Designing a minibinder for a putative TetR-family regulator

The binder covers two patches on its target, a putative TetR-family transcriptional regulator from Actinomycetes. One combines a tryptophan-bearing loop near the N-terminus with several arginines on helices. The other mixes charged and nonpolar side chains along two helices and their adjoining loops.

Target sequence: MGRWTPNARGRLETAALELYDEHGYDQVTVTQIAECAGLTERTYFRHFADKREVLFGGSQLLHDHLVQRVTDAPPSAAPWAAVTAALSTAGDVFPADRESSRQRQRVITAHPGLLERELIKLASLSEALADALQRRGVPARTARLTADTAIAVFKAAFARWLETPEQPDFATLVREASEEQRAVVGG

The starting binder, 92 residues long: SEEIEEKLEEVEEQIEDALDDLFQLSPLLPRLHEIFMKRAEKVFDAAIKGEPDEDAVHNLKQDAKYIMRLEKKFFEKMEILVKLIEEYIALQ

Modelled complex:
């Protein structure tokens, strides 16, 4: 009643990530996360639907950013050019601290339920990119294929971004992954 | 009364939510400004050298539009926060 803790969402995210990484996802409760952050379980559920969602709090910002870049791509841009240009800007909205991103991915990849959640979010992003391409006049089949291929490129670039020192930047990794994808298809 | 106290809790939660949104955007905007300025320098340098890059100019415009949208969201949340604080004070 009248008590407020600044940056509740950010404190919960930090606390959860530290606890999951140190103790394992299955060993940590929402109550423990809330207490570590100096908050209540009620406050946790105001921000996150369940124990998993605290690891996915940045997904909407990235989603909205990429969809808008595709929507606003030059009218004459081919579908692949539009999505790869958008992907090249994804790093602009990544957290500044790459080490926390590595930590997050370590936790997610160690637990099947979290990995499934990540894959569902990527599938939703693919659907949104395909919708944006269709609104640009791209036929549905082409839009779907283009968007799914873009996600494959994003995943490859992101994996390398996590492994690499701060250089090269994400845009460079997207270009390299796109070139590798063309070679795979026969190109 | 219980009715007033319930309303105070509701407004307090809305204040907390507005502040959390502002905290999420606050560190991002300066970084985007810096990126914009670095890209603007490169685009202008290419034009001076007689090698204008039309795609880069378009991308710079899109960077500006994205920043403007986030700034608008930030200012709207600031206005909402102030109104909620005024409401909270009035209920006490």
């Amino acid at each position: 009643m009248g008590r407020w803790t600044p940056n509740a969402r950010g404190r919960l995210e930090t606390a959860a990530l530290e606890l999951y990484d140190e103790h394992g996802y299955d060993q940590v409760t929402v109550t423990q996360i809330a207490e570590c952050a100096g908050l209540t379980e009620r406050t946790y559920f105001r921000h996150f639907a369940d124990k998993r969602e605290v690891l996915f709090g940045g997904s909407q910002l990235l989603h909205d950013h990429l969809v808008q870049r595709v929507t606003d791509a030059p009218p004459s841009a081919a579908p692949w050019a539009a999505v790869t240009a958008a992907l090249s800007t994804a790093g602009d909205v990544f957290p500044a601290d790459r080490e926390s991103s590595r930590q997050r991915q370590r936790v997610i990849t160690a637990h099947p339920g979290l990995l499934e959640r990540e894959l569902i979010k990527l599938a939703s992003l693919s659907e949104a990119l395909a919708d944006a391409l269709q609104r640009r006049g791209v036929p549905a089949r082409t839009a779907r294929l283009t968007a799914d291929t873009a996600i494959a490129v994003f995943k490859a670039a992101f994996a390398r971004w996590l492994e690499t020192p701060e250089q090269p930047d994400f845009a460079t990794l997207v270009r390299e992954a796109s070139e590798e994808q063309r070679a795979v298809v026969g190109g | 009364s219980e009715e007033i106290e319930e309303k105070l809790e509701e407004v307090e939660e809305q204040i907390e939510d507005a502040l959390d949104d502002l905290f999420q955007l606050s560190p991002l905007l300066p970084r985007l400004h810096e990126i914009f300025m670095k890209r603007a320098e490169k685009v202008f340098d290419a034009a001076i050298k007689g090698e204008p890059d039309e795609d880069a100019v378009h991308n710079l415009k899109q960077d500006a539009k994205y920043i403007m949208r986030l700034e608008k969201k930030f200012f709207e949340k600031m206005e909402i926060l102030v109104k909620l604080i005024e409401e909270y004070i009035a209920l006490q």

The binder's first helix runs past target Trp4, Arg42, Arg46 and His47 and reaches Asp92. Its second helix lies against the target from His65 to Pro74. All structures and outcomes here are computed, and none comes from a measurement. Each candidate makes two edits to the working design, the best binder so far.

Q: What happens on changing glutamate 12 to methionine and phenylalanine 23 to glutamine? The glutamate hydrogen-bonds to the backbone of target Gly2, and the ring rests on target Trp4, Pro6 and Asn7.

A: Predicted affinity falls. The candidate cannot be placed reliably on the target, so its contacts are unknown. Losing either the hydrogen bond or the aromatic packing could matter.

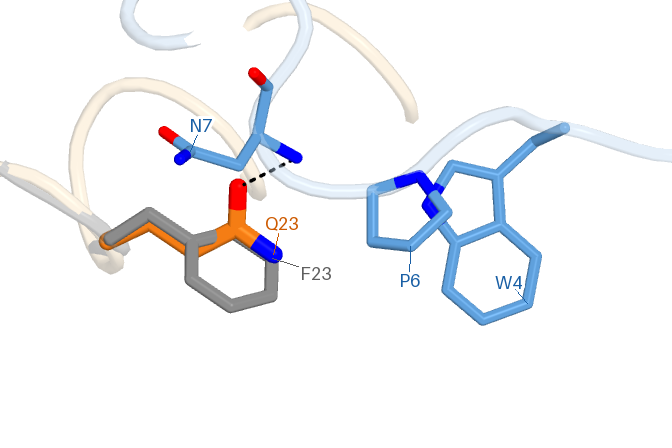
Phenylalanine 23 to glutamine, with the old side chain gray, the new one orange, and target Trp4, Pro6 and Asn7 blue. These views use one predicted model apiece and draw its polar contacts as dashes; a bond that most other predictions lack is treated as absent in the text.

Q: What about glutamate 12 to aspartate with tyrosine 66 to glycine? The tyrosine lies against target His65 and Val93.

A: Predicted affinity holds about level. Binder Asp12 meets target Arg3 and hydrogen-bonds to the Trp4 backbone, while Gly66 makes no lasting contact. Gains elsewhere, including a salt bridge from binder Glu9 to target Arg42, may offset the missing ring. Neither edit is kept.

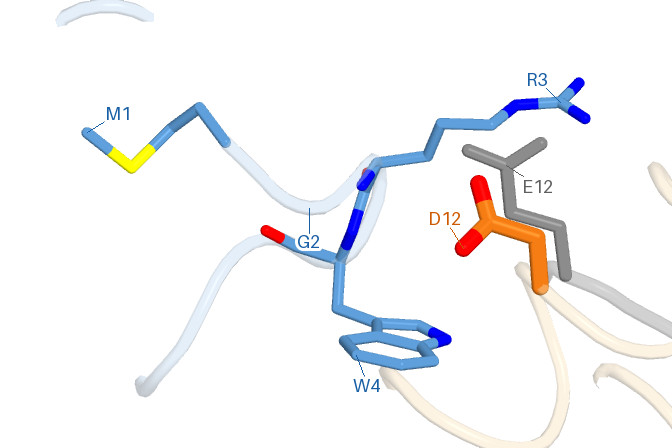
Glutamate 12 to aspartate, beside target Gly2, Arg3 and Trp4.

Q: How do glutamine 24 to isoleucine and tyrosine 88 to phenylalanine fare? The glutamine grazes target Arg9 and Gly57, and the tyrosine has no regular target partner.

A: They lower predicted affinity. No dependable complex emerges, and the sparse original contacts do not explain why.

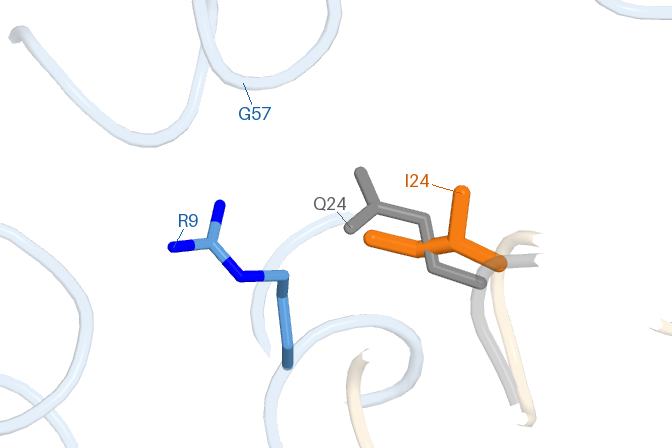
Glutamine 24 to isoleucine, near target Arg9 and Gly57.

Q: What follows from phenylalanine 23 to tyrosine and histidine 58 to tyrosine? The phenylalanine sits on the target's N-terminal loop, while the histidine touches target Pro74 and hydrogen-bonds to the Asp72 backbone.

A: Predicted affinity rises, and both edits enter the working design. Binder Tyr23 retains target Pro6 and Asn7 but leaves Trp4. Binder Tyr58 keeps the histidine's contacts and adds target Ala73. Its larger ring may cover that loop better, though either edit could be responsible.

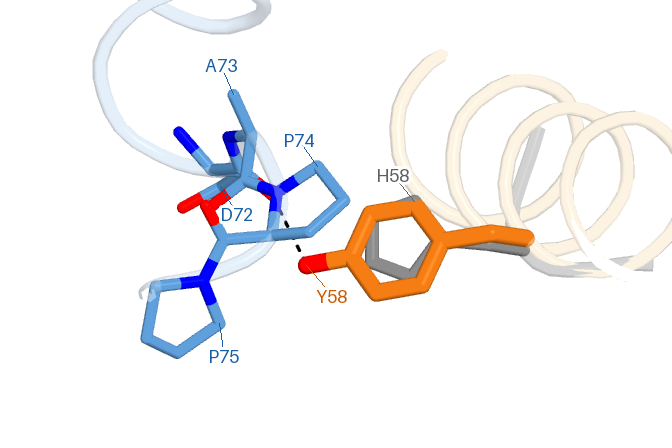
Histidine 58 to tyrosine, beside target Asp72, Ala73 and Pro74.

Q: And glutamate 12 to lysine with aspartate 63 to alanine? The glutamate now only brushes target Met1 and Trp4. The aspartate forms a salt bridge with target Arg69, close to the like-charged target Asp92.

A: Predicted affinity falls sharply, and the binder's placement is uncertain. Losing the bridge may cost more than easing the repulsion saves, and the lysine may also be unwelcome near the target's arginines.

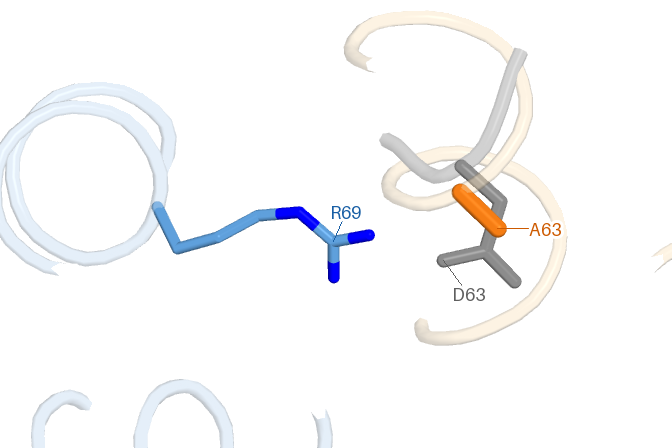
Aspartate 63 to alanine, opposite target Arg69.

Q: What comes of aspartate 20 to asparagine and aspartate 63 to glutamate, which lengthens that bridging residue? Binder Asp20 nestles among target Asn7, Ala8, Arg9 and His47, hydrogen-bonding to His47 and the Ala8 backbone.

A: There is a large fall in predicted affinity, with no trustworthy structure to inspect. Both edits look mild, which suggests that charge at 20, length at 63, or both are tightly constrained.

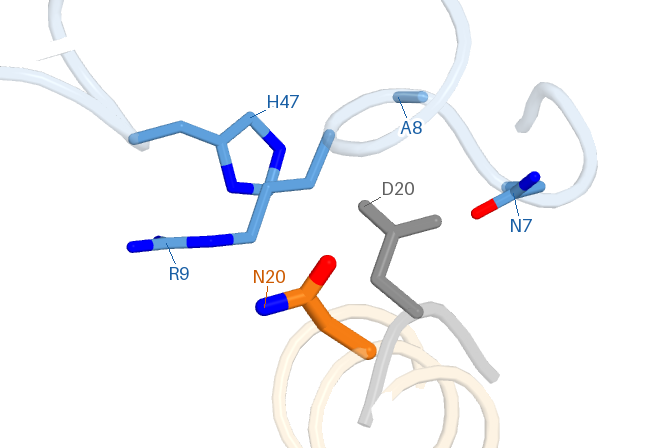
Aspartate 20 to asparagine, among target Asn7, Ala8, Arg9 and His47.

Q: Suppose the edits are glutamate 13 to lysine and glutamate 16 to aspartate? The first glutamate pairs with target Arg42 and touches Arg46, and the second pairs with Arg46 and leans on target Trp4.

A: Predicted affinity hardly moves, so the working design stays. Binder Lys13 still touches Arg46 but loses the Arg42 bridge, and binder Asp17 loses its bridge to Arg46. Binder Asp16 keeps its own bridge and hydrogen-bonds to Trp4, while binder Asp20 gains one to target Arg9, perhaps compensating.

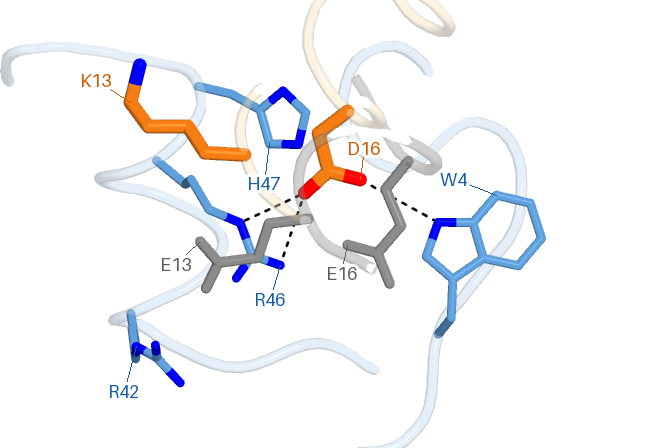
Glutamate 13 to lysine and glutamate 16 to aspartate, with target Trp4, Arg42 and Arg46.

Q: What do glutamate 9 to glutamine and glutamate 16 to lysine do? Only the second glutamate has steady target partners, Trp4 and Arg46.

A: Predicted affinity falls steeply. Binder Gln9 remains unengaged, and Lys16 lies on Trp4 without the salt bridge. Putting a positive charge beside target Arg46 is a plausible cause.

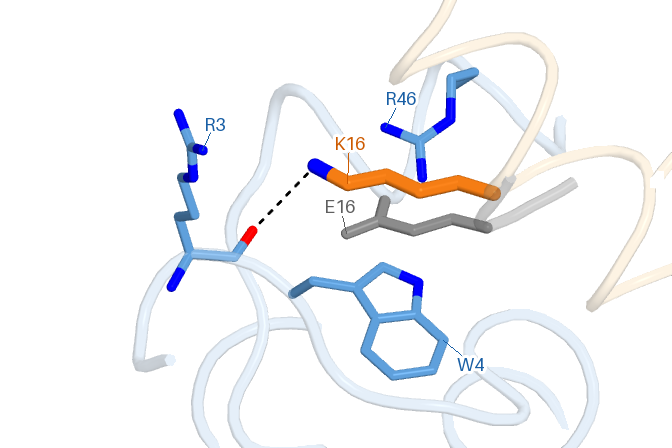
Glutamate 16 to lysine, near target Arg3, Trp4 and Arg46.

Q: How about leucine 28 to histidine and isoleucine 35 to histidine? The leucine skims target Leu61, Asp92 and Val93, and the isoleucine rests against Asp92.

A: The predicted affinity is far lower, and no clear binding arrangement appears. Polar rings may fit poorly where one or both nonpolar side chains sit.

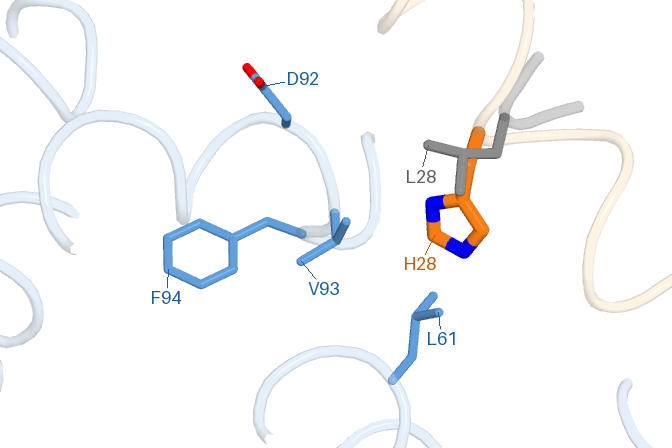
Leucine 28 to histidine, near target Leu61, Asp92 and Val93.

Q: What is the effect of isoleucine 48 to valine and, in the binder's loop, glutamate 51 to lysine? Neither original residue consistently touches the target.

A: Predicted affinity is essentially unchanged, and the candidate is set aside. The replacements also stay off the target, which probably explains the indifference.

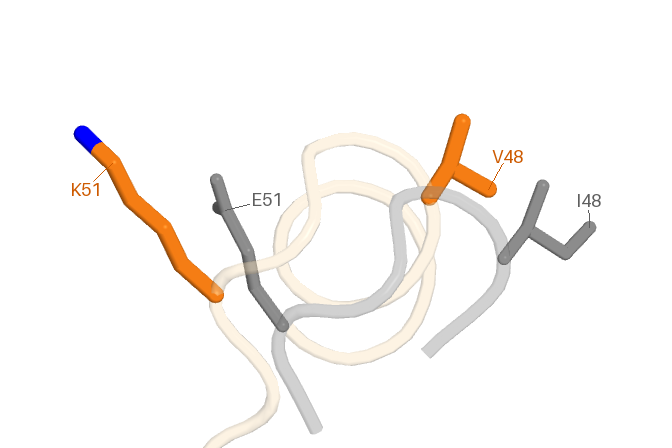
Isoleucine 48 to valine and glutamate 51 to lysine, with no target residue near enough to draw.

Q: What results from aspartate 20 to glutamate and isoleucine 35 to lysine? The aspartate bonds to target Ala8 and His47, and the isoleucine touches target Asp92.

A: Predicted affinity falls a long way. Binder Glu20 bonds to the backbones of target Ala8 and Arg9 but loses the hydrogen bond to His47. Binder Lys35 pairs with Asp92 and bonds to the target's Gly91 backbone. These new polar contacts may not repay the lost His47 bond or the cost of stripping water from a lysine.

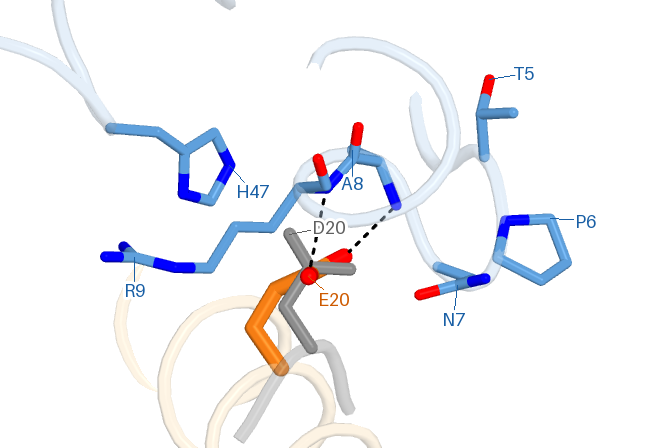
Aspartate 20 to glutamate, among target Asn7, Ala8, Arg9 and His47.

Q: Where do glutamate 12 to glutamine and glutamate 16 to arginine lead? The former lightly touches target Met1 and Trp4, and the latter contacts Trp4 and bridges to target Arg46.

A: To a fall in predicted affinity. Binder Gln12 settles on Trp4, while Arg16 brings its positive charge close to Arg46. As with lysine here, repulsion probably replaces attraction.

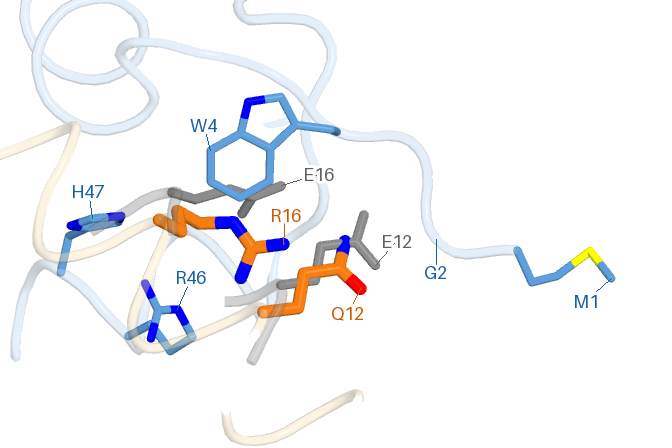
Glutamate 12 to glutamine and glutamate 16 to arginine, with target Met1, Trp4 and Arg46.

Q: And glutamate 16 to histidine with tyrosine 66 to lysine? The glutamate meets target Trp4 and Arg46, and the tyrosine covers target His65 and Val93.

A: Predicted affinity falls heavily. The modelled complex is too uncertain to read, but losing an acid at one patch and a ring at the other may weaken both.

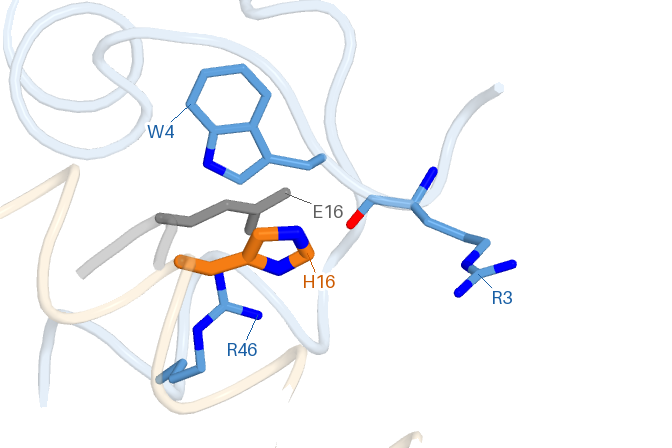
Glutamate 16 to histidine, near target Arg3, Trp4 and Arg46.

Q: What happens with isoleucine 48 to valine and glutamine 62 to leucine? The isoleucine is off the interface, and the glutamine lies against target Arg69.

A: Predicted affinity rises sharply, and both edits carry forward. Binder Leu62 contacts target Arg69 and Asp72, plausibly covering their nonpolar carbons. Binder Val48 has no steady target contact and also appears in an earlier neutral candidate, so the leucine is the likelier cause.

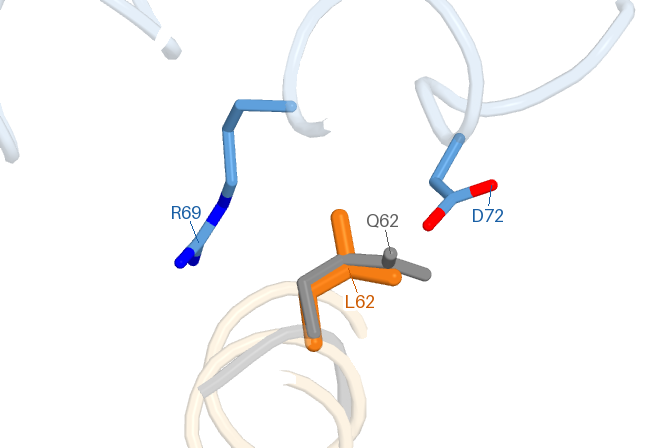
Glutamine 62 to leucine, against target Arg69 and Asp72.

Q: How do glutamate 6 to lysine and tyrosine 66 to phenylalanine turn out? The glutamate has no lasting target contact, and the tyrosine still covers target His65 and Val93.

A: They raise predicted affinity, and the working design takes both. Binder Phe66 keeps the same partners, Lys6 has none, and Asp20 adds a hydrogen bond to the target's Asn7 backbone. A ring without a hydroxyl may be easier to bury, although the charge edit could contribute.

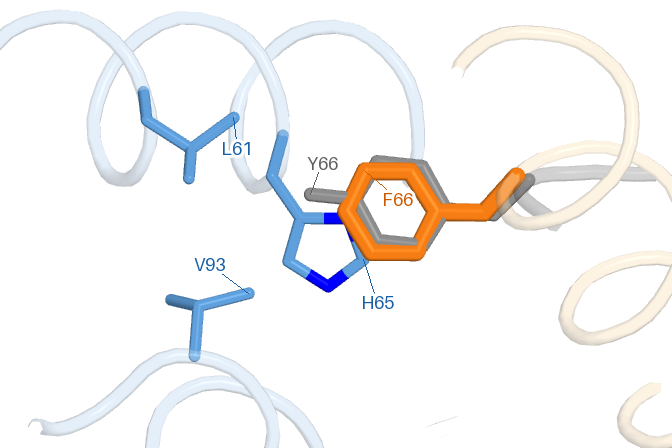
Tyrosine 66 to phenylalanine, beside target Leu61, His65 and Val93.

Q: What about glutamate 12 to arginine and leucine 62 to glutamate? Binder Glu12 now forms a salt bridge with target Arg3, and the leucine spans target Arg69 and Asp72.

A: Predicted affinity falls. Binder Arg12 finds no steady partner, while Glu62 still touches target Arg69 but sits near the negative Asp72. Both the lost bridge and the repulsion may count.

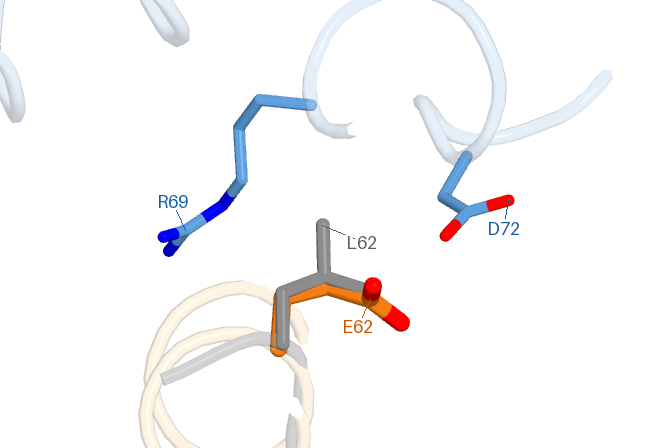
Leucine 62 to glutamate, beside target Arg69 and Asp72.

The best design overall carries Lys6, Tyr23, Val48, Tyr58, Leu62 and Phe66. Its interface is modelled with confidence, and its predicted affinity is far above the starting binder's.

Final sequence: SEEIEKKLEEVEEQIEDALDDLYQLSPLLPRLHEIFMKRAEKVFDAAVKGEPDEDAVYNLKLDAKFIMRLEKKFFEKMEILVKLIEEYIALQ

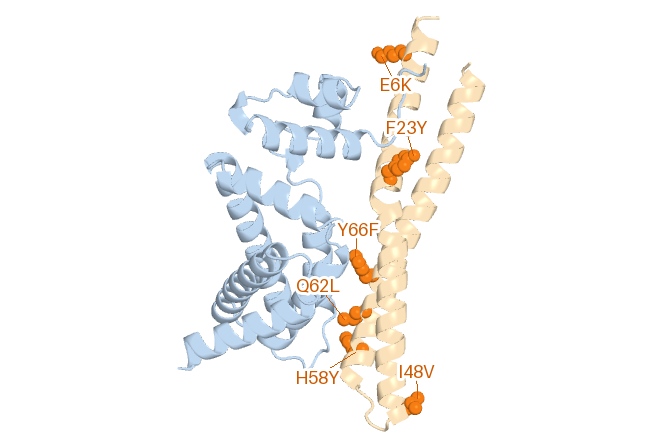
The whole final complex, with the target pale blue, the binder pale orange and the side chains that differ from the start as orange spheres.

On the binder's first helix, the predictions favor an acid at 16 facing target Arg46, aspartate at 20 between target Ala8 and His47, an aromatic ring at 23, and nonpolar side chains at 28 and 35. On the second, they favor tyrosine at 58, leucine at 62, aspartate at 63 opposite target Arg69, and phenylalanine at 66 over target His65 and Val93. They disfavor positive charge at binder positions 12 and 16, an acid at 62, and even close substitutes for either aspartate. Because the edits come in pairs, each single-position preference remains an inference.